# Substitutions in a minibinder against the chaperone Tir

The target is the molecular chaperone Tir from Chlamydiia.

Target sequence: MIPLAQFCKQLSLDLGLEEPLKEETPGVFNLAVEEDMIIKISTVGEGVSFYAFLCECPKENVELFLTDIMDANLYGYITRNAVLGLSEDGNQLTLSHTIDYNIDYKTFNELLQDFYNVAIFWREQTLNNLNVNRQ

Starting binder sequence: RRRIFQLGFSPEEEERFDKFMNEVLDVLRKLWSAWESGKISISKYVKLVNALFSYLSKIDEDGFDESDEFLSSILSKIQ

Modelled complex:
């Protein structure tokens, strides 16, 4: 089982946060990485899970959107073993990544950075595709 | 992990891959239609779509042979 509290303490130092990440509930930490994006970091079994809301889903061309998500998940294009999905109310695009085995801090930090990069990429791709005609 | 299309598909493998992709698209369309028509709730729609996406993210060459059972299982839940 990973010592998630210790990893998050070290992560807080490495990111230069003014306050260390706080345990919101047992085994759950929230890392703010953008003004409107938070990565939830949770203990899962012996490992860890990352989860984030990325952006609102499109209200038009939903089939095309779901096909793009299907392709990304199936081919692994720019997902690094993370999974694109839908929020519980169906309104937001989500990203999740579960590592169900024990890892060291170096690996944790690398996987978290990969997760962040994937999240930003897919948020930007989705917003660009959605947005264009609303502005 | 390498994806199956990077393994040098034979014609038979390529045909099966195309068929699989069309089957997944068909399932997505049926899930959407079931939600839009009121057969299933938004909560059930999201659960099934996310299960499908999670399955796709983990499928490998051996997993294609078992995909019909998984897709049928998804479809059975909208009836």
């Amino acid at each position: 089982m990973i010592p998630l509290a210790q990893f998050c303490k070290q992560l807080s130092l490495d990111l230069g946060l003014e306050e260390p990440l706080k345990e919101e509930t047992p085994g759950v930490f929230n890392l703010a990485v953008e003004e409107d994006m938070i990565i939830k970091i949770s203990t899962v079994g012996e490992g860890v899970s990352f989860y984030a809301f990325l952006c609102e889903c499109p209200k038009e061309n939903v089939e095309l959107f779901l096909t793009d998500i299907m392709d990304a998940n199936l081919y692994g294009y720019i997902t690094r073993n993370a999974v694109l999905g839908l929020s519980e109310d169906g309104n937001q695009l989500t990203l999740s990544h579960t590592i169900d085995y024990n890892i060291d801090y170096k690996t944790f930090n690398e996987l978290l950075q990969d997760f962040y990069n994937v999240a930003i990429f897919w948020r930007e791709q989705t917003l660009n595709n959605l947005n264009v005609n609303r502005q | 992990r390498r994806r199956i299309f990077q393994l040098g598909f034979s014609p038979e493998e390529e045909e099966r891959f195309d068929k699989f992709m069309n089957e997944v698209l068909d399932v997505l369309r049926k899930l959407w239609s079931a939600w839009e028509s009121g057969k299933i709730s938004i909560s059930k729609y999201v659960k099934l779509v996310n299960a499908l996406f999670s399955y796709l993210s983990k499928i490998d060459e051996d997993g294609f042979d078992e995909s019909d059972e998984f897709l049928s299982s998804i479809l059975s839940k909208i009836q």

All structures and effects on binding described here come from computation rather than experiment.

## Trial 1: V24A, F53Y and S57E

The starting binder, our first parent sequence, receives V24A in helix 1 and F53Y and S57E in helix 2. Predicted affinity falls. A24 keeps little of valine's contact with target M70. Y53 adds a hydrogen bond to the backbone of target L66, and E57 lies against target N81 and V83. Lost packing at 24 or the new charge at 57 may outweigh that bond, but the effects cannot be separated.

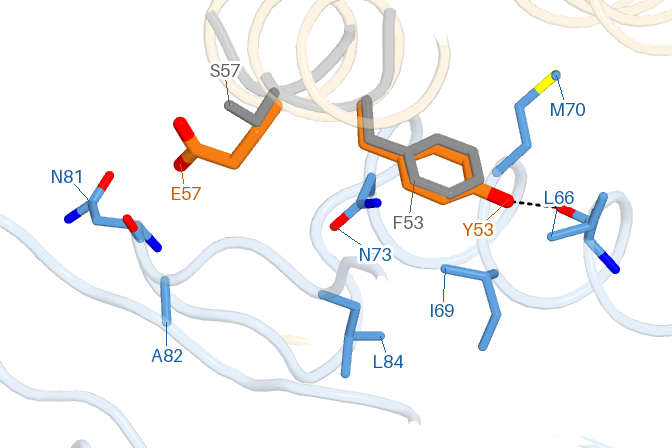
F53Y and S57E near target L66, I69, M70 and N81, with old side chains gray, new ones orange and target residues blue. Each close-up shows one of several predicted models, with close polar atoms joined by dashes; the discussion ignores those that don't recur across predictions.

## Trial 2: R3Y, V46F and L56A

With R3Y, V46F and L56A, computed binding goes down sharply. In the parent sequence, loop residue R3 meets target Y75, while helix 2 sets V46 against target L86 and E88 and L56 against target M70, N73 and L74. The variant cannot be placed reliably. Crowding at 46 and lost hydrophobic surface at 56 are both plausible causes.

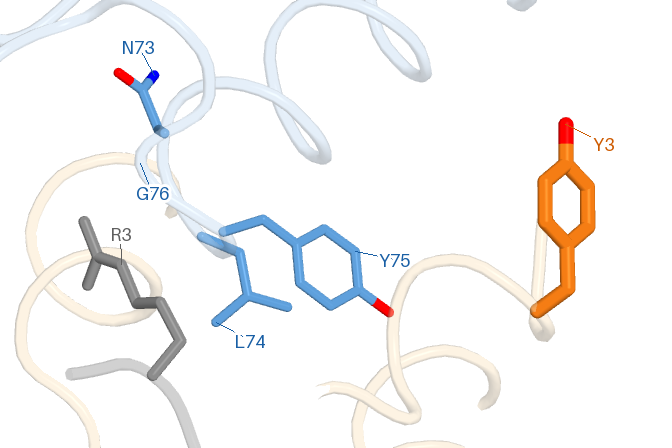
R3Y laid onto the parent's pose, beside target L74, Y75 and G76.

## Trial 3: F5Y, L25F and L56M

F5Y, L25F and L56M leave predicted affinity about unchanged and are not kept. Y5 gives up phenylalanine's contacts with target Y75 and Y77, while F25 covers target T67 and M70 as leucine does. M56 still meets target M70 and forms a backbone hydrogen bond with target Y75, but binder F20 and M21 lose their packing on target L74. Gains and losses appear to cancel.

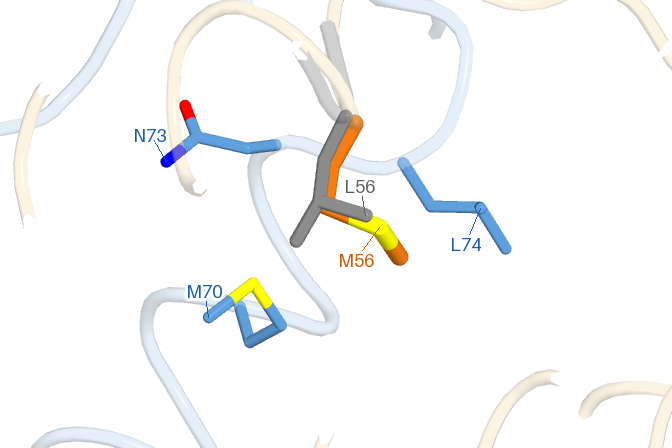
L56M beside target M70, N73 and L74.

## Trial 4: N50I

The single substitution N50I, in helix 2, scores far below the parent sequence. N50 rests against target L86 and hydrogen bonds to its backbone; with isoleucine, no dependable bound arrangement emerges. Isoleucine's side chain cannot form that bond, which suggests that this polar contact helps hold the helix in position.

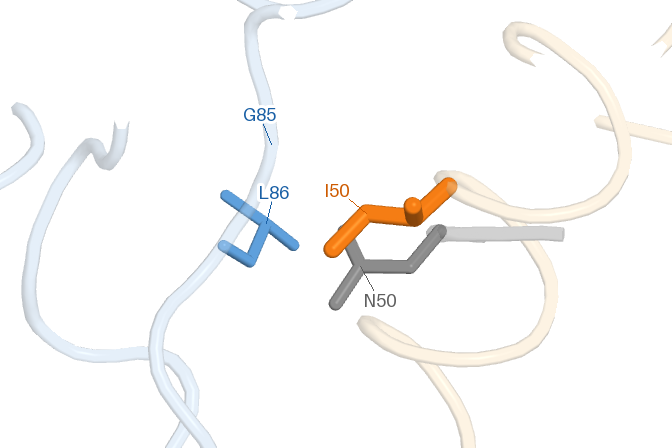
N50I superimposed on the parent's pose, next to target G85 and L86.

## Trial 5: F17A, F53L and L56Q

Together, F17A, F53L and L56Q are expected to reduce affinity. F17 in helix 1 covers target L74 and Y75, whereas A17 only grazes Y75. L53 retains target I69 and M70 and adds L66, but Q56 loses target M70. The binder also shifts, bringing its F5 against target I78 and W122. These new contacts apparently fail to compensate for the lost hydrophobic packing.

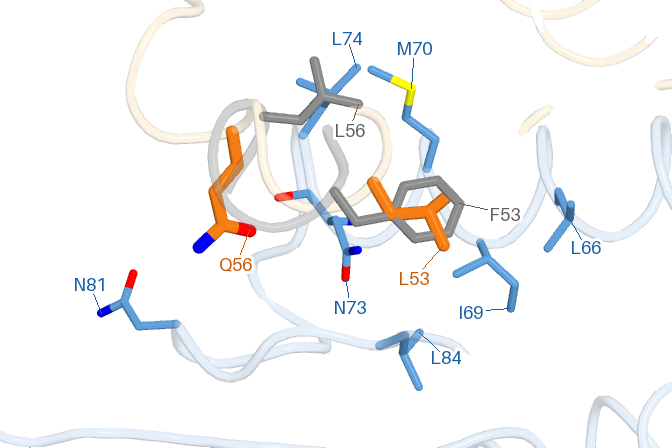
F53L and L56Q among target L66, I69, M70, N73 and L74.

## Trial 6: R3M, M21N and L56K

R3M, M21N and L56K make predicted affinity fall steeply, leaving the binder's placement uncertain. In the parent sequence, R3 touches target Y75, and M21 and L56 both cover target M70 and L74. An amide and a charged amine are costly to remove from water, so they probably suit this nonpolar patch poorly.

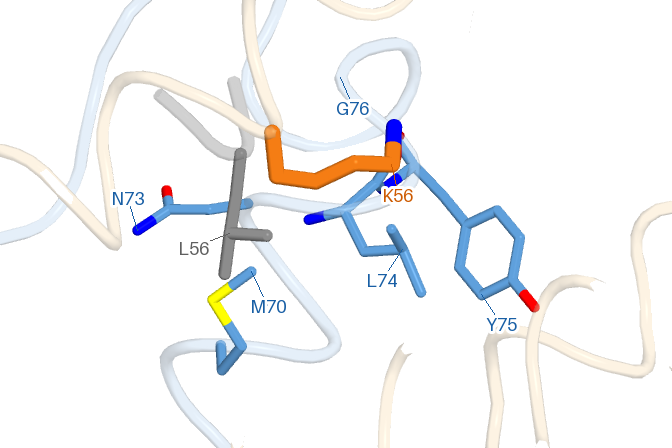
L56K near target M70, N73, L74 and Y75.

## Trial 7: M21I, V46F and L56Q

The variant with M21I, V46F and L56Q scores far below the parent sequence. Its contacts cannot be assigned with confidence. Positions 21 and 56 normally share target M70 and L74, and V46 meets target L86. L56Q still allows a defined complex in trial 5, whereas both variants containing V46F lack one. That casts suspicion on bulk at 46 without isolating it.

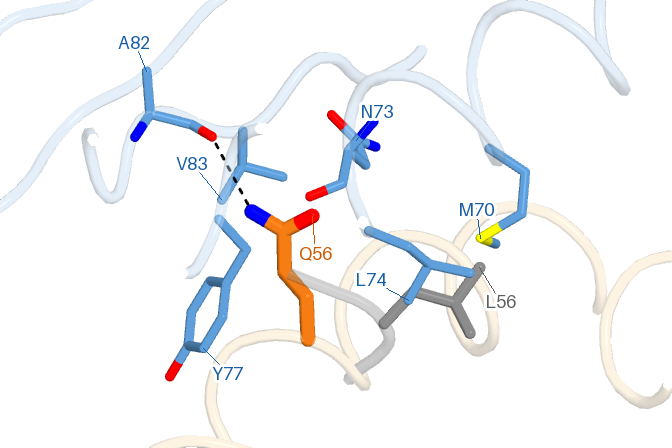
L56Q with target M70, N73, L74 and V83.

## Trial 8: S43G, N50H and L56I

After S43G, N50H and L56I, all in helix 2, computed binding goes down greatly, and no trustworthy pose remains. S43 only brushes target E88, but glycine can destabilize a helix. Histidine may miss N50's hydrogen bond to target L86, and isoleucine changes the shape facing target M70. Given trial 4, position 50 is a reasonable suspect.

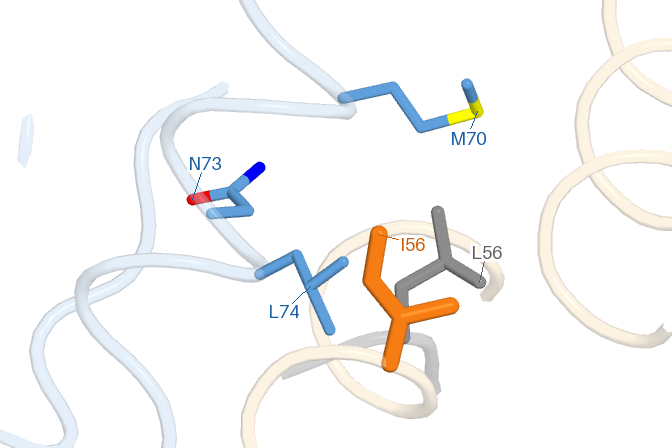
L56I alongside target M70, N73 and L74.

## Trial 9: V46K

V46K alone causes a large fall in predicted affinity. Valine sits against target L86 and E88. Lysine might seem a good partner for the glutamate, yet the variant has no reliable placement. The likely lesson is that this position needs compact nonpolar packing, even with an acidic neighbour.

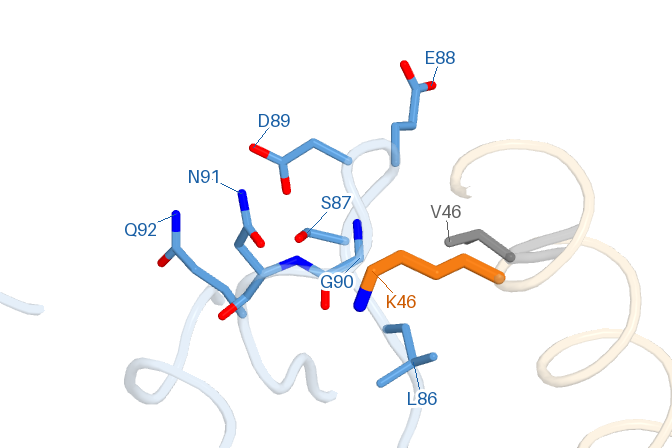
V46K laid onto the parent's pose, near target L86, E88 and D89.

## Trial 10: S57V

With S57V in helix 2, predicted affinity rises. Serine makes only glancing contact with target N73 and V83, while valine packs against both and against target N81. Its branched, nonpolar side chain appears to fill space that serine leaves open. S57V is carried forward into the parent sequence.

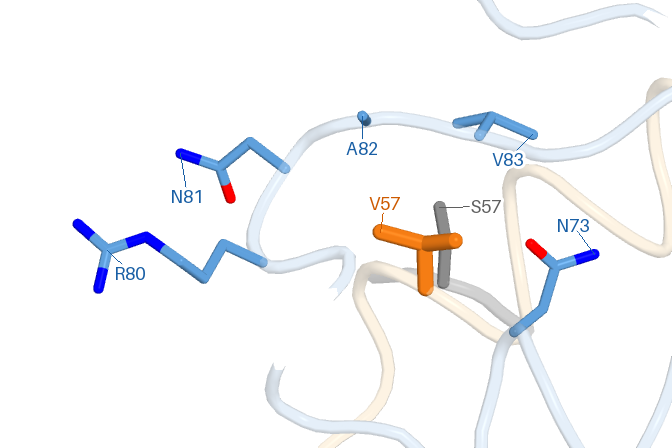
S57V beside target N73, N81 and V83.

## Trial 11: R1L, F53H and L56E

Adding R1L, F53H and L56E to the new parent sequence sends computed binding sharply down. R1 has no stable target partner to lose, but F53 covers target I69 and M70, and L56 also meets M70. The variant's pose is unresolved. A polar ring and a carboxylate facing these hydrophobic residues offer the likeliest explanation.

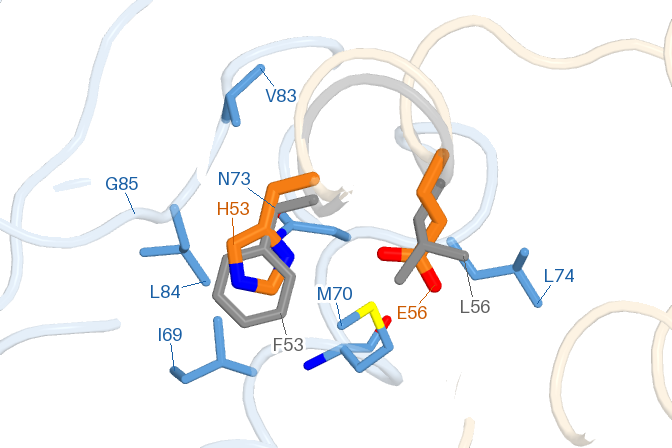
F53H and L56E near target I69, M70, N73 and L74.

## Trial 12: R3K, F20E and F53R

R3K, F20E and F53R are expected to reduce affinity greatly, and they yield no convincing complex. R3K preserves the charge near target Y75. F20 hardly reaches target L74 in this parent, though it may support the binder's fold. F53R brings a charge to the position facing target I69 and M70, which is probably costly.

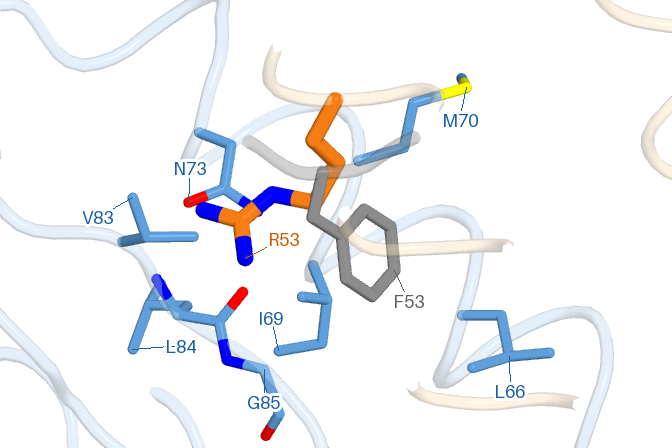
F53R overlaid on the parent's pose, among target L66, I69, M70 and N73.

## Trial 13: L28V, I42L and E66Q

The combination of L28V, I42L and E66Q scores about level with the parent sequence, which is retained. The shorter V28 loosens contact with target M70, L42 meets target D89 as isoleucine does, and binder position 66 in helix 3 has no steady partner either way. Gains elsewhere, including binder L25 against target E63, may offset the loss at 28.

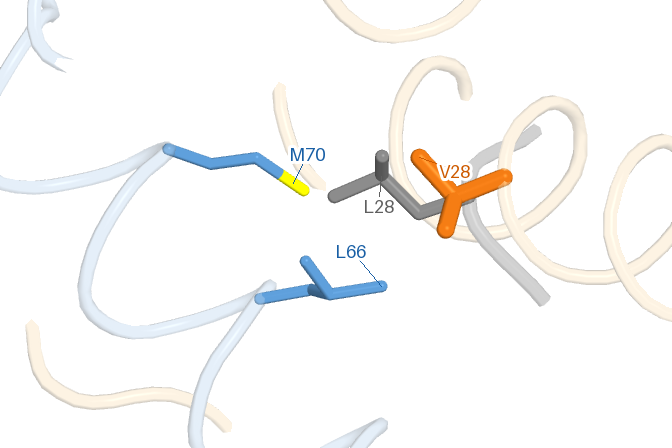
L28V next to target L66 and M70.

## Trial 14: F20W, L28Y and N50E

With F20W, L28Y and N50E, predicted affinity falls a long way, and the bound geometry is uncertain. Larger rings in helix 1 may crowd the area around target M70 and L74. Charged glutamate also lacks asparagine's hydrogen bond donor, so it may be unable to maintain the link to the backbone of target L86.

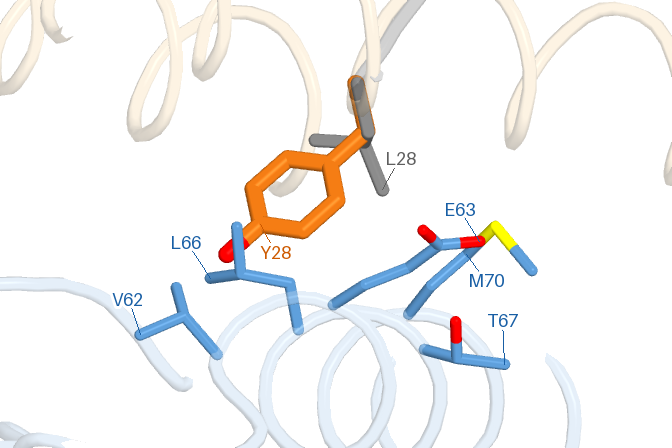
L28Y laid onto the parent's pose, near target E63, L66, T67 and M70.

## Trial 15: F53W

F53W on its own scores below the parent sequence. Tryptophan keeps target I69 and reaches target L66, N73, L84 and G85, but loses phenylalanine's contact with target M70. The larger ring may have to sit differently to fit. Touching more of the target does not guarantee higher predicted affinity.

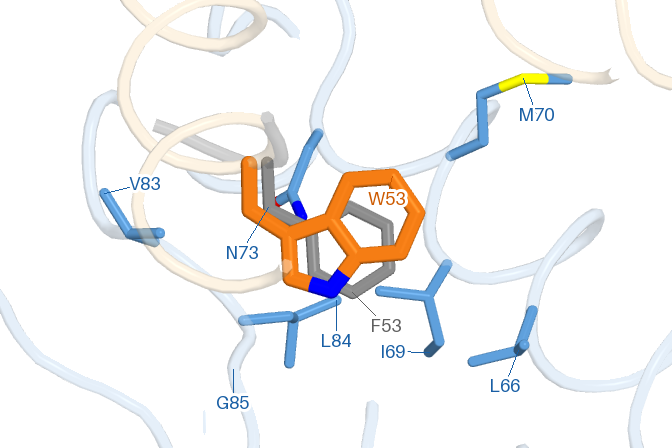
F53W surrounded by target L66, I69, M70, N73, L84 and G85.

## Trial 16: R3H, Y45F and F53Y

R3H, Y45F and F53Y make computed binding go up, and all three join the parent sequence. Binder position 3 moves from target Y75 to D71, and F45 settles against target L66, which tyrosine only skims. Y53 preserves packing with target I69 and M70, adds N73 and G85, and hydrogen bonds to the backbone of target L66. Binder L28 also gains target L66 and T67.

Tyrosine plausibly adds a polar anchor while keeping phenylalanine's fit. However, F53Y makes the same bond in trial 1, where predicted affinity falls with different companions, so it cannot take sole credit.

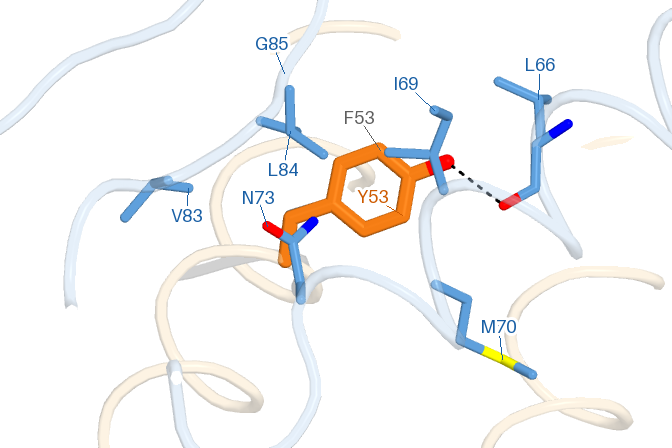
F53Y among target L66, I69, M70, N73 and G85.

## Trial 17: R29L

R29L, in helix 1, leaves computed binding essentially the same and is not adopted. Arginine's salt bridge with target E63 gives way to leucine packing against that residue, and binder W32 gains a hydrogen bond to it. Binder L28 loses target T67, and binder F45 loses target L66. On balance, the salt bridge seems replaceable.

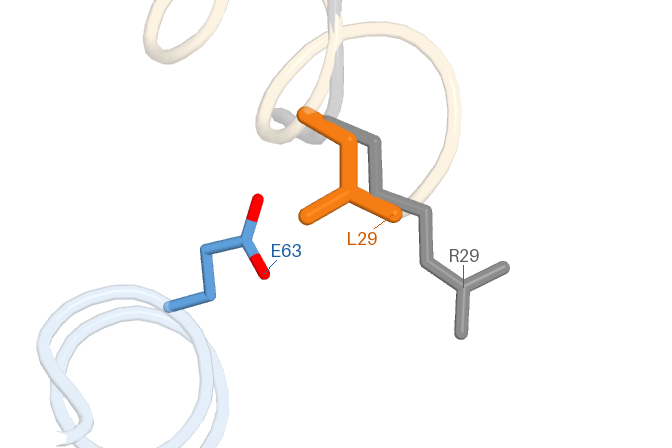
R29L beside target E63.

## The final design and what the target wants

The best design comes from trial 16. It carries R3H, Y45F, F53Y and S57V, has a confidently modelled interface, and stands far above the starting binder in predicted affinity.

Final binder sequence: RRHIFQLGFSPEEEERFDKFMNEVLDVLRKLWSAWESGKISISKFVKLVNALYSYLVKIDEDGFDESDEFLSSILSKIQ

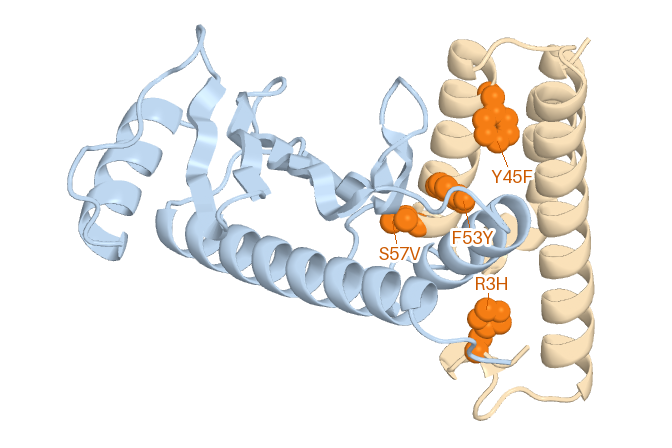
The final complex, with the target pale blue, the binder pale orange and side chains that differ from the start as orange spheres.

The predictions favor hydrophobic coverage of target L66, I69, M70, L74 and Y75. Binder F17, M21, V24, L25 and L28 supply it from helix 1, joined by F45, Y53 and L56 from helix 2 and F5 from the loop. Position 53 does best with phenylalanine or tyrosine, the latter also bonding to the target backbone. Position 56 suits leucine, with methionine tolerated in one combination.

Along the target strand from V83 to L86, the predictions favor compact valines at binder positions 46 and 57, and asparagine at 50 for its hydrogen bond to the backbone of target L86. Binder positions 29 and 42 appear more permissive, each accepting leucine.

The clearest choices to avoid, each tested alone, are lysine at 46, isoleucine at 50 and tryptophan at 53. Combined substitutions also argue, less directly, against a large ring at 46, other replacements for N50, charges at 53 or 56, and trimming the hydrophobic interface residues to alanine.